Interviewer: How does the starting design, an 84-residue minibinder, sit on its target, a DUF4625 domain-containing protein from a Saprospiraceae bacterium?

Target: MKKFLFLGLLLGIFMFNACKDDDTTTEPDYHAHIHSPAANSTYAVGDTVAIEVDFEDHNGGTVHHINVRIFNKSTGTEIYNQPTEPHVHSPASYTFEGTEVLDGVTPGTYTLEAKVWGHDDGVSEEVSSIDFTVN

Starting design: DPFKRLFRIFLRQVERYPDDPQYILRLGISIYRQLERERPEFARNNPEFGEEYFRLLFEFYFDPQNYEYYEEQFRELFQRFFQQ

Predicted starting complex, target first:
């Protein structure tokens, strides 16, 4: 009985781990969590809105682009758009923080809209929004 | 506590926009007016907070290149009155 048969089997095992070229394109699973302003909150004209939005890829990929804006729900008039570049290139998550002083705004219902998307415009876009009132 | 969030984000604006002291002053005034309206007992019972807060706001406005110092002074002030 020849003991050399076990040596060939051991060498074969080492070769499998080198050739796994995976089709590992994982689609992003983007989420935007709006922590502030609170949904259905109320402000007075002249107040400051604190803006805080957490953007995540629940599949652990890169958050590539984000946008945060505020507009009047009835008229569509934009009162805030983030001053920073949309392209953030942040691994797994990105926290956006900002402020808007509500001077000179028309009382009414406003929407904060938070968008997150992939490497190319329009790819895997997710949108979240909340409404708040200015009196 | 929405004022803890407001003050945390105010500090981030001091760090990010030291070259726009008019913006920081406008922001700081707005937040304090909001605090007075929503928490009048706090404002009335803690006049030293308002005094120090406005002192720091105006000192920063006239000395914005020293923003790291003012950021730290604001942080210490907010920690003292809002229990971090």
């Amino acid at each position: 009985m020849k003991k050399f048969l076990f040596l060939g089997l051991l060498l074969g095992i080492f070769m499998f781990n080198a050739c796994k070229d995976d089709d590992t394109t994982t689609e992003p699973d983007y989420h935007a969590h709006i922590h502030s302003p609170a949904a259905n909150s109320t402000y007075a004209v002249g107040d400051t809105v604190a803006i805080e939005v957490d953007f995540e890829d629940h599949n652990g990929g890169t958050v590539h682009h984000i946008n945060v804006r505020i507009f009047n729900k009835s008229t569509g008039t934009e009162i805030y758009n983030q001053p920073t570049e949309p392209h953030v290139h942040s691994p797994a998550s990105y926290t956006f923080e900002g402020t808007e002083v509500l001077d000179g705004v028309t009382p009414g219902t406003y929407t904060l809209e938070a968008k997150v998307w992939g490497h190319d415009d329009g790819v895997s876009e997710e949108v979240s929004s909340i409404d708040f009132t200015v009196n | 506590d929405p004022f803890k969030r407001l003050f945390r984000i105010f500090l981030r604006q001091v760090e990010r926009y030291p070259d726009d002291p008019q913006y920081i002053l406008r922001l700081g005034i707005s937040i304090y007016r909001q605090l007075e309206r929503e928490r009048p007992e706090f404002a009335r019972n803690n006049p030293e907070f308002g005094e120090e807060y406005f002192r720091l706001l105006f000192e920063f406005y006239f000395d914005p290149q020293n923003y790291e110092y003012y950021e730290e002074q604001f942080r210490e002030l907010f920690q003292r009155f809002f229990q971090q």

Designer: Nothing here is measured in a lab; structures and outcomes alike are computed predictions. Two binder helices lie against the target's strands. On helix 1, Arg5, Arg8 and Arg12 form salt bridges with an acidic patch, target Glu52 and Glu97, while Leu6 and Ile9 pack alongside. On helix 2, Leu27, Ser30, Ile31 and Gln34 surround target Thr48, and Tyr23 hydrogen-bonds to target Thr99. Arg26 and Arg37 pair with target Asp103 and Asp47, respectively. Each round alters the best binder so far, the template.

Interviewer: Does binding rise after Gln34Arg?

Designer: No, it is predicted to fall sharply, so the template stays. Gln34 rests against target Asp47 and hydrogen-bonds to the backbone of target Thr48. Arginine might seem to suit the aspartate, but the variant has no reliable pose. Losing the backbone bond is a plausible cause.

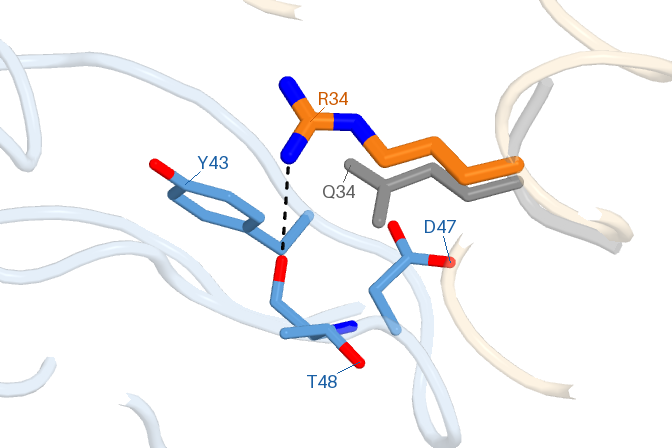
Gln34Arg near target Tyr43, Asp47 and Thr48, with the old side chain gray, the new one orange and target residues blue. Each close-up shows one of several predicted models, with close polar atoms joined by dashes; a bond that most other predictions lack is treated as absent in the text.

Interviewer: How does Arg12Ser/Arg26Ser/Leu27Phe/Glu38Arg compare with the template?

Designer: Its predicted affinity falls far short, and its placement is uncertain. It removes salt bridges to target Glu97 and Asp103 and enlarges a leucine lying against target Thr48 and Thr99. Any relief of the repulsion between Glu38 and target Asp47 apparently cannot compensate.

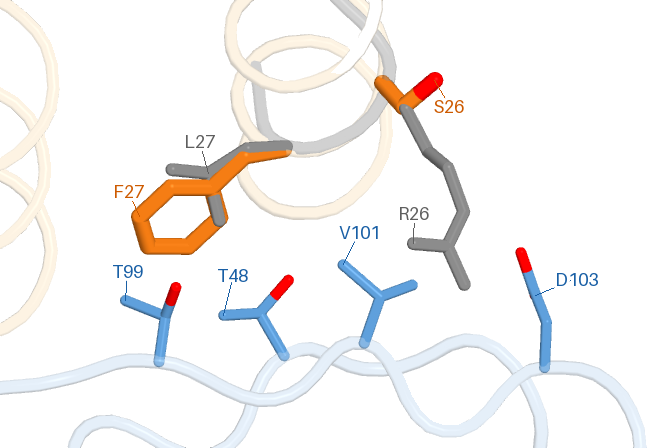
Leu27Phe and Arg26Ser laid onto the template's pose, near target Thr48, Thr99, Val101 and Asp103.

Interviewer: Pick the word for Pro18Ala: stronger or weaker?

Designer: Much stronger, in the prediction, and it becomes the template. Neither residue at this loop position steadily touches the target. Elsewhere, Gln13 gains packing against target Thr99, Tyr23 bonds to that residue's backbone, and Leu27 reaches target Val101. Removing proline's backbone constraint may let the helices settle better.

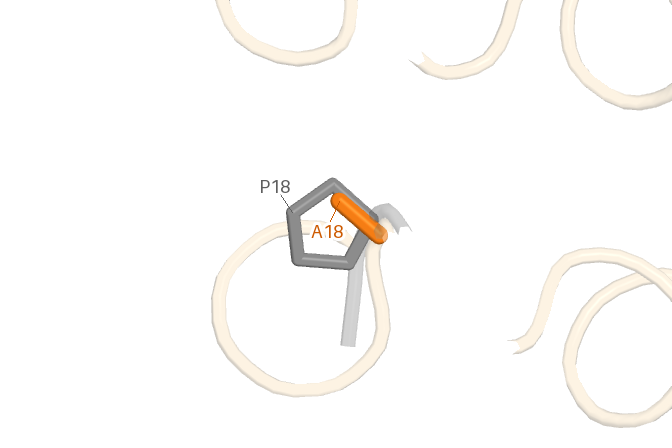
Pro18Ala, with no target residue close enough to draw.

Interviewer: After Ala43Val, how well does it bind?

Designer: Probably about as well as before, by the prediction. Neither side chain at this helix 3 position makes lasting target contact, and the template keeps alanine.

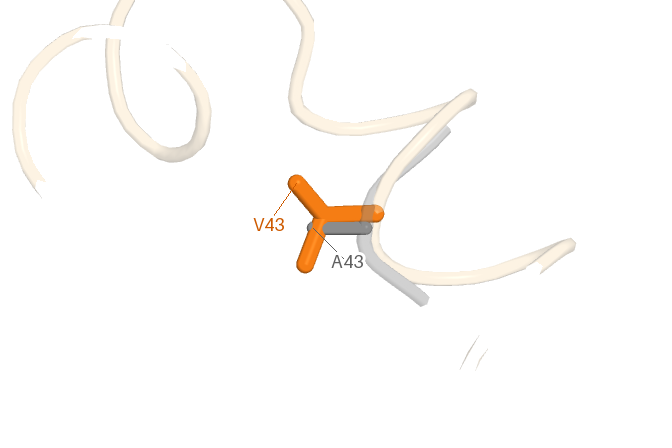
Ala43Val, with no target residue within drawing range.

Interviewer: Does Arg5Leu/Ser30Thr/Arg37Val/Glu38Tyr raise binding?

Designer: No, computed binding drops steeply, leaving no dependable pose. Salt bridges to target Glu52 and Asp47 go, along with Glu38's charge. Threonine may also crowd the spot where Ser30 hydrogen-bonds to target Gly46 and Thr48, but these effects cannot be separated.

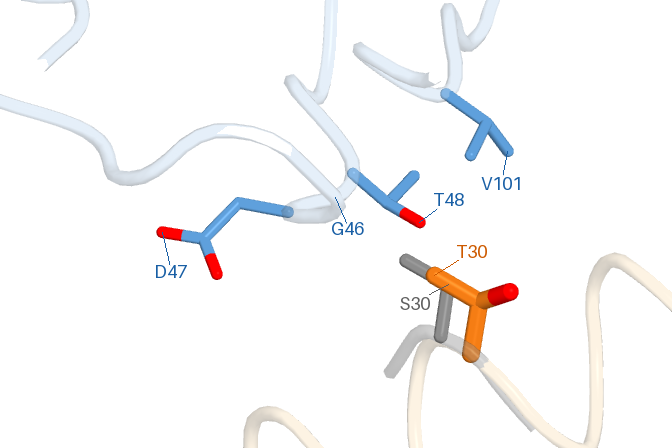
Ser30Thr beside target Gly46, Asp47, Thr48 and Val101.

Interviewer: Where does Arg26Trp/Leu27Phe/Ser30Thr/Arg37Ser stand against the template?

Designer: Far below it in modelled affinity, with no clear placement. Helix 2 gives up its salt bridges to target Asp103 and Asp47 while adding bulk where it meets target Thr48 and Val101. Either could hurt.

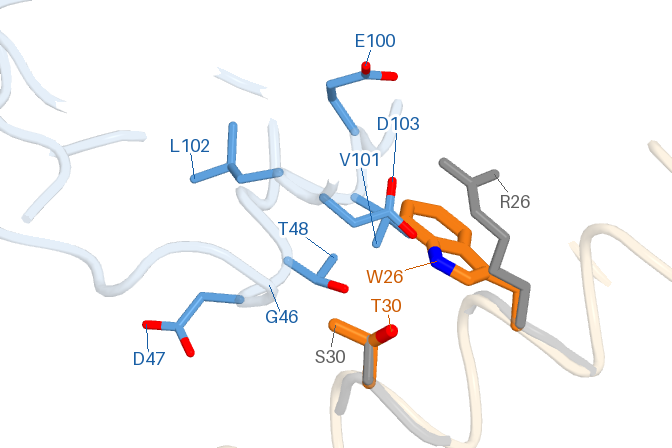
Ser30Thr and Arg26Trp laid onto the template's pose, near target Gly46, Thr48, Val101 and Asp103.

Interviewer: Is binding stronger or weaker with Ile31Leu?

Designer: Much weaker, as predicted for this variant. Both side chains pack against target Thr48, though Arg5 loses its contact with target Ala50. The contacts hardly explain so large a drop; perhaps isoleucine's branching near the backbone matters to the fit.

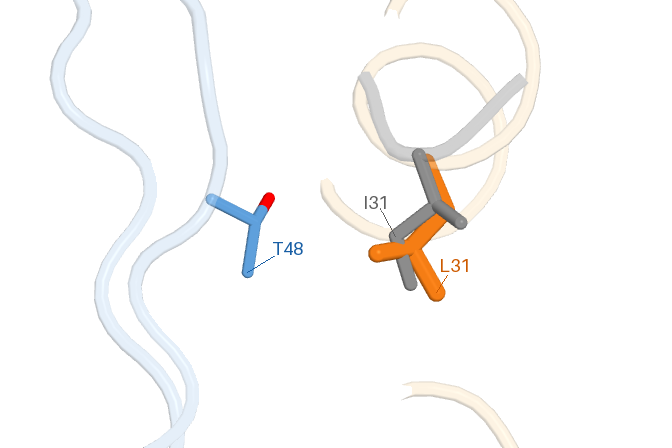
Ile31Leu next to target Thr48.

Interviewer: How well does it bind after Ile9Ala?

Designer: Less well, the prediction suggests. Ile9 lies against target Glu97 and Gly98, whereas alanine only grazes target Ala50, Gly98 and Thr99. Binder Tyr17 gains contact with target Pro83, but alanine probably leaves the strand surface poorly covered.

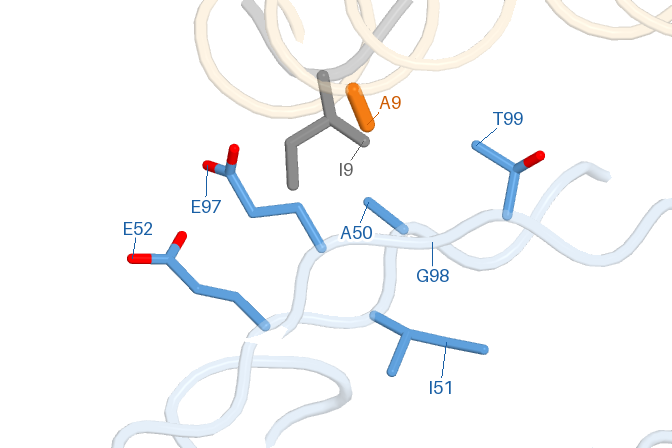
Ile9Ala among target Ala50, Glu97, Gly98 and Thr99.

Interviewer: Does binding go up with Lys4Phe/Tyr23Arg/Gly50Gln/Glu71Tyr?

Designer: No, it is expected to fall. Tyr23's hydrogen bonds to target Thr99 vanish, and arginine finds no steady partner. Arg5 and Leu27 also lose packing against target Ala50 and Val101, respectively. The other three positions make no steady target contact, so Tyr23Arg is the likeliest cause, though it is not isolated.

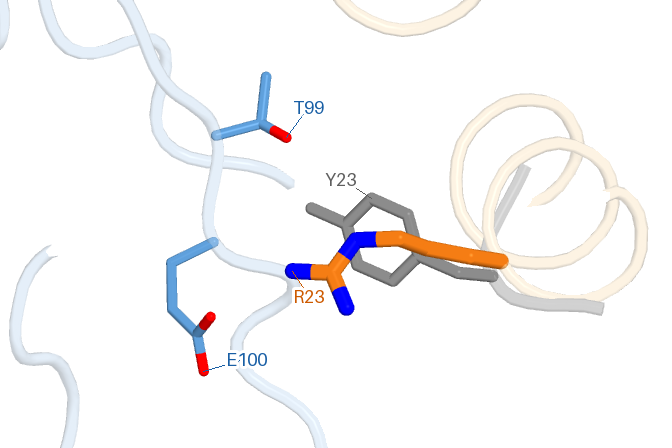
Tyr23Arg near target Thr99 and Glu100.

Interviewer: How does Arg8Met compare with the template?

Designer: It falls far short in predicted affinity. Arg8 bridges both target Glu52 and Glu97, while uncharged methionine holds neither. Ile9 also loses its packing, and Arg5 leaves target Ala50, suggesting that the double salt bridge positions helix 1.

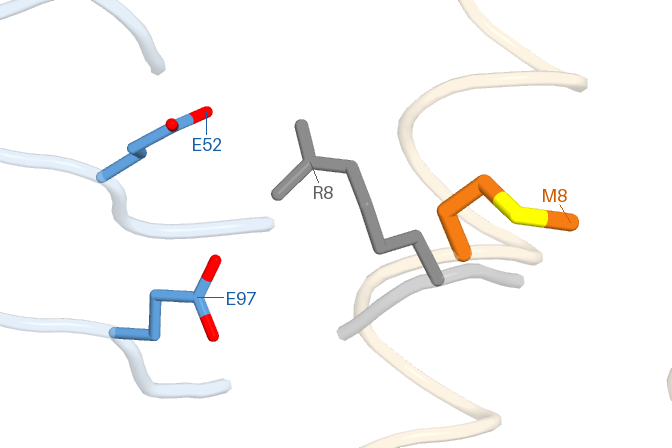
Arg8Met beside target Glu52 and Glu97.

Interviewer: Stronger or weaker for Arg5Leu/Arg8His/Gln13Tyr/Arg26His?

Designer: Far weaker, as modelled. All four new residues touch the target, with Tyr13 bonding to its Thr99 backbone. But salt bridges give way to Leu5 packing against target Glu52 and to histidine hydrogen bonds with target Glu97 and Asp103. Binder Arg16 and Tyr23 lose their hydrogen bonds too. Largely neutral contacts seem a poor exchange for charge pairs here.

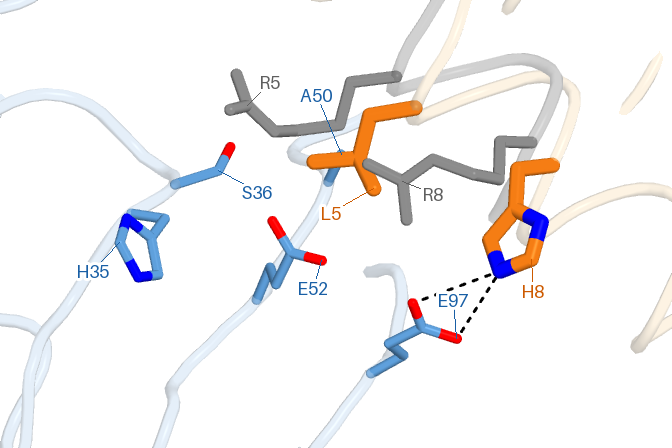
Arg5Leu and Arg8His near target Ser36, Ala50, Glu52 and Glu97.

Interviewer: After Ile9Ser, how well does it bind?

Designer: Much less well, according to the prediction. Packing against target Glu97 and Gly98 gives way to a faint brush with target Ala50 and Thr99. Serine is small like alanine, and its hydroxyl may be costly to bury.

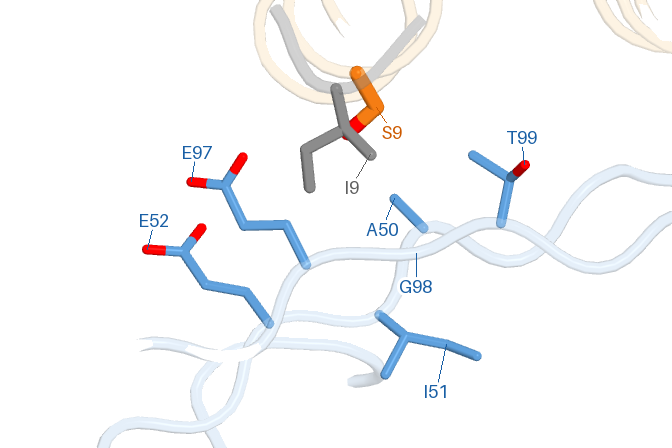
Ile9Ser among target Ala50, Glu97, Gly98 and Thr99.

Interviewer: Does binding rise after Leu6Phe/Ile9Phe/Tyr23Arg/Ile31Phe?

Designer: No, predicted binding falls heavily, and the pose shifts. Phe9 spreads across the strands and Arg23 bonds to target Thr99, but positions 6 and 31 lose target Thr48. Arg8 loses target Glu52, which Arg12 picks up. The rings may be too bulky for the original fit.

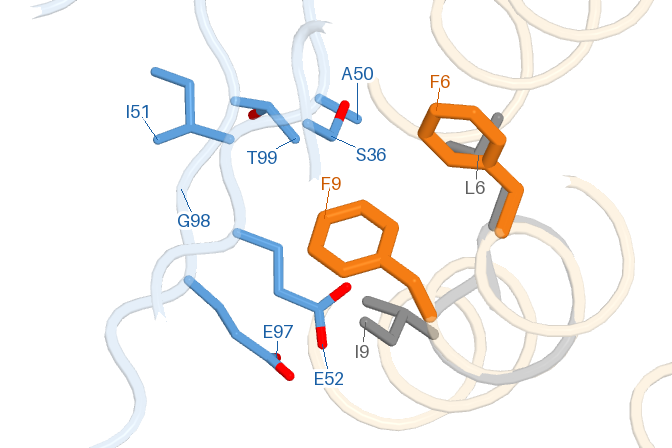
Ile9Phe and Leu6Phe near target Ala50, Glu52, Glu97 and Thr99, with the old binder laid onto the new pose.

Interviewer: How does Leu6Phe/Arg8Val/Ser30Met/Gln34Met fare against the template?

Designer: Far worse in computed affinity, with no trustworthy pose. It enlarges Leu6, removes Arg8's salt bridges, and replaces both side chains that bond to the target backbone around Thr48. No single substitution can take the blame.

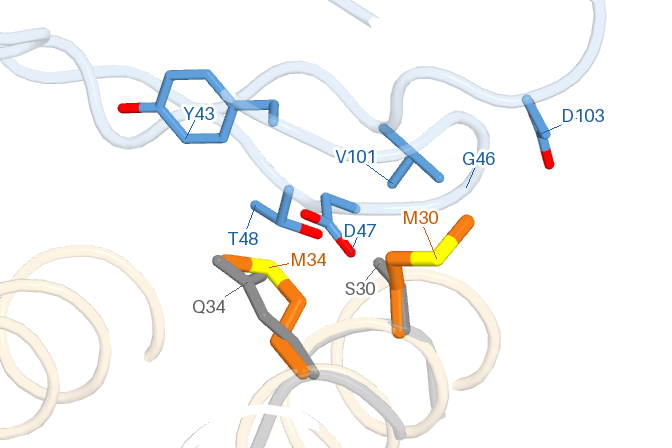
Ser30Met and Gln34Met laid onto the template's pose, near target Gly46, Asp47, Thr48 and Val101.

Interviewer: Which word fits Phe7Asn/Glu51Arg/Glu71Gln/Gln83Gly: stronger or weaker?

Designer: Stronger, in the prediction, and all four enter the template. These positions, in helices 1, 4 and 5 and the tail, have no steady target contact before or after, so contacts do not explain the gain. A more positive net charge might suit this acidic site.

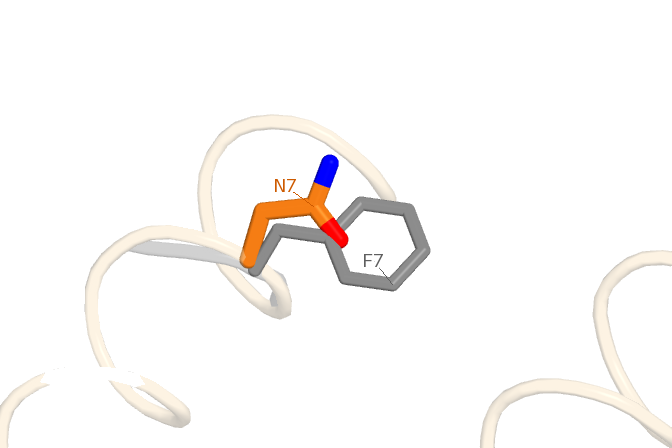
Phe7Asn, with no target residue near enough to show.

Interviewer: How well does it bind with Ile9Phe/Ile31Phe/Gln34Ile/Pro47Arg?

Designer: Much less well, as modelled. Both phenylalanines reach target Ala50, and Ile34 touches target Tyr43 and Asp47, while Arg47 has no steady target partner. However, positions 6, 31 and 34 all lose target Thr48, including the backbone bond. The new packing apparently cannot replace that.

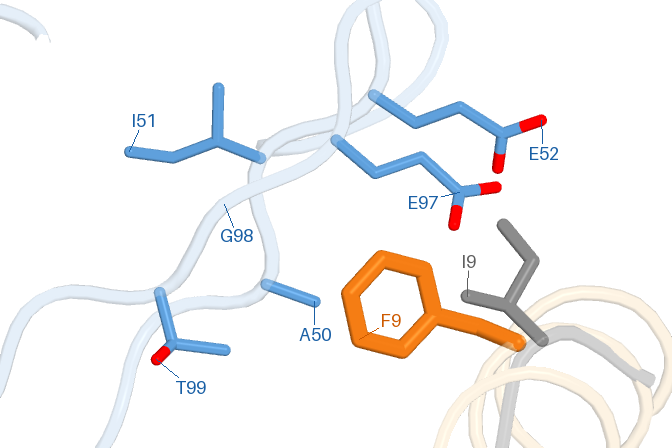
Ile9Phe near target Ala50, Glu97 and Thr99, with the old binder laid onto the new pose.

Interviewer: Does Gln34Lys raise binding?

Designer: No, it is predicted to fall. Lysine still rests against target Asp47 and adds a salt bridge to it, but loses the bond to the target's Thr48 backbone. Every variant replacing Gln34 fares worse, suggesting that its amide is worth more than an extra charge pair.

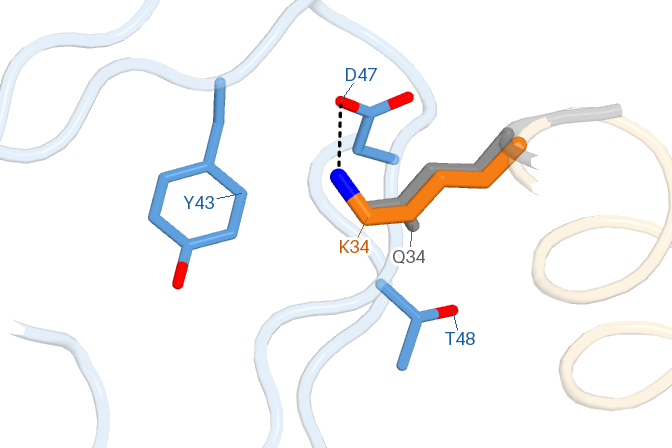
Gln34Lys near target Tyr43, Asp47 and Thr48.

Interviewer: Which design is best overall?

Designer: The one carrying Phe7Asn/Pro18Ala/Glu51Arg/Glu71Gln/Gln83Gly. It has a confidently modelled interface and is predicted to bind far better than the start.

Its sequence: DPFKRLNRIFLRQVERYADDPQYILRLGISIYRQLERERPEFARNNPEFGREYFRLLFEFYFDPQNYEYYQEQFRELFQRFFGQ

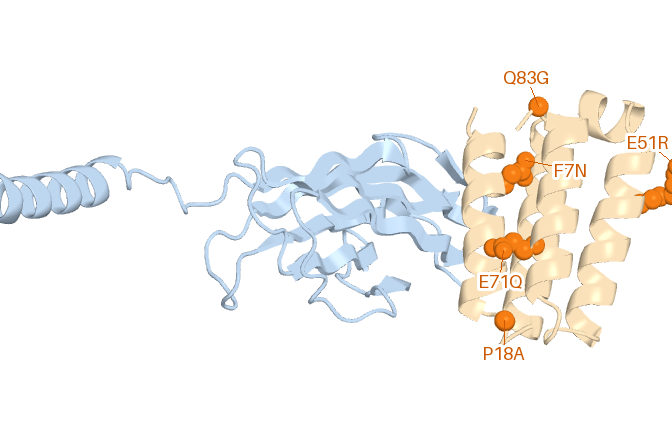
The whole final complex, with the target pale blue, the binder pale orange and side chains that differ from the start as orange spheres.

Interviewer: What does this target want from a binder?

Designer: The predictions favor arginines facing its acidic residues: binder positions 5, 8 and 12 at target Glu52 and Glu97, position 26 at target Asp103, and position 37 at target Asp47. Only Arg8 is tested alone. Between them, the predictions favor medium-sized aliphatic side chains, namely Leu6, Ile9, Leu27 and Ile31. They also favor hydrogen bonds to the target backbone, from tyrosine at 23, a small serine at 30 and glutamine at 34, with the clearest evidence for Gln34.

They argue against shrinking Ile9, changing Ile31 even to leucine, neutralizing Arg8 or trading Gln34 for a positive charge. Aromatic rings at the aliphatic positions also look unfavorable, though they appear only in combinations. The predicted gains come from keeping the contact residues and changing positions that do not touch the target, above all the loop between the two binding helices.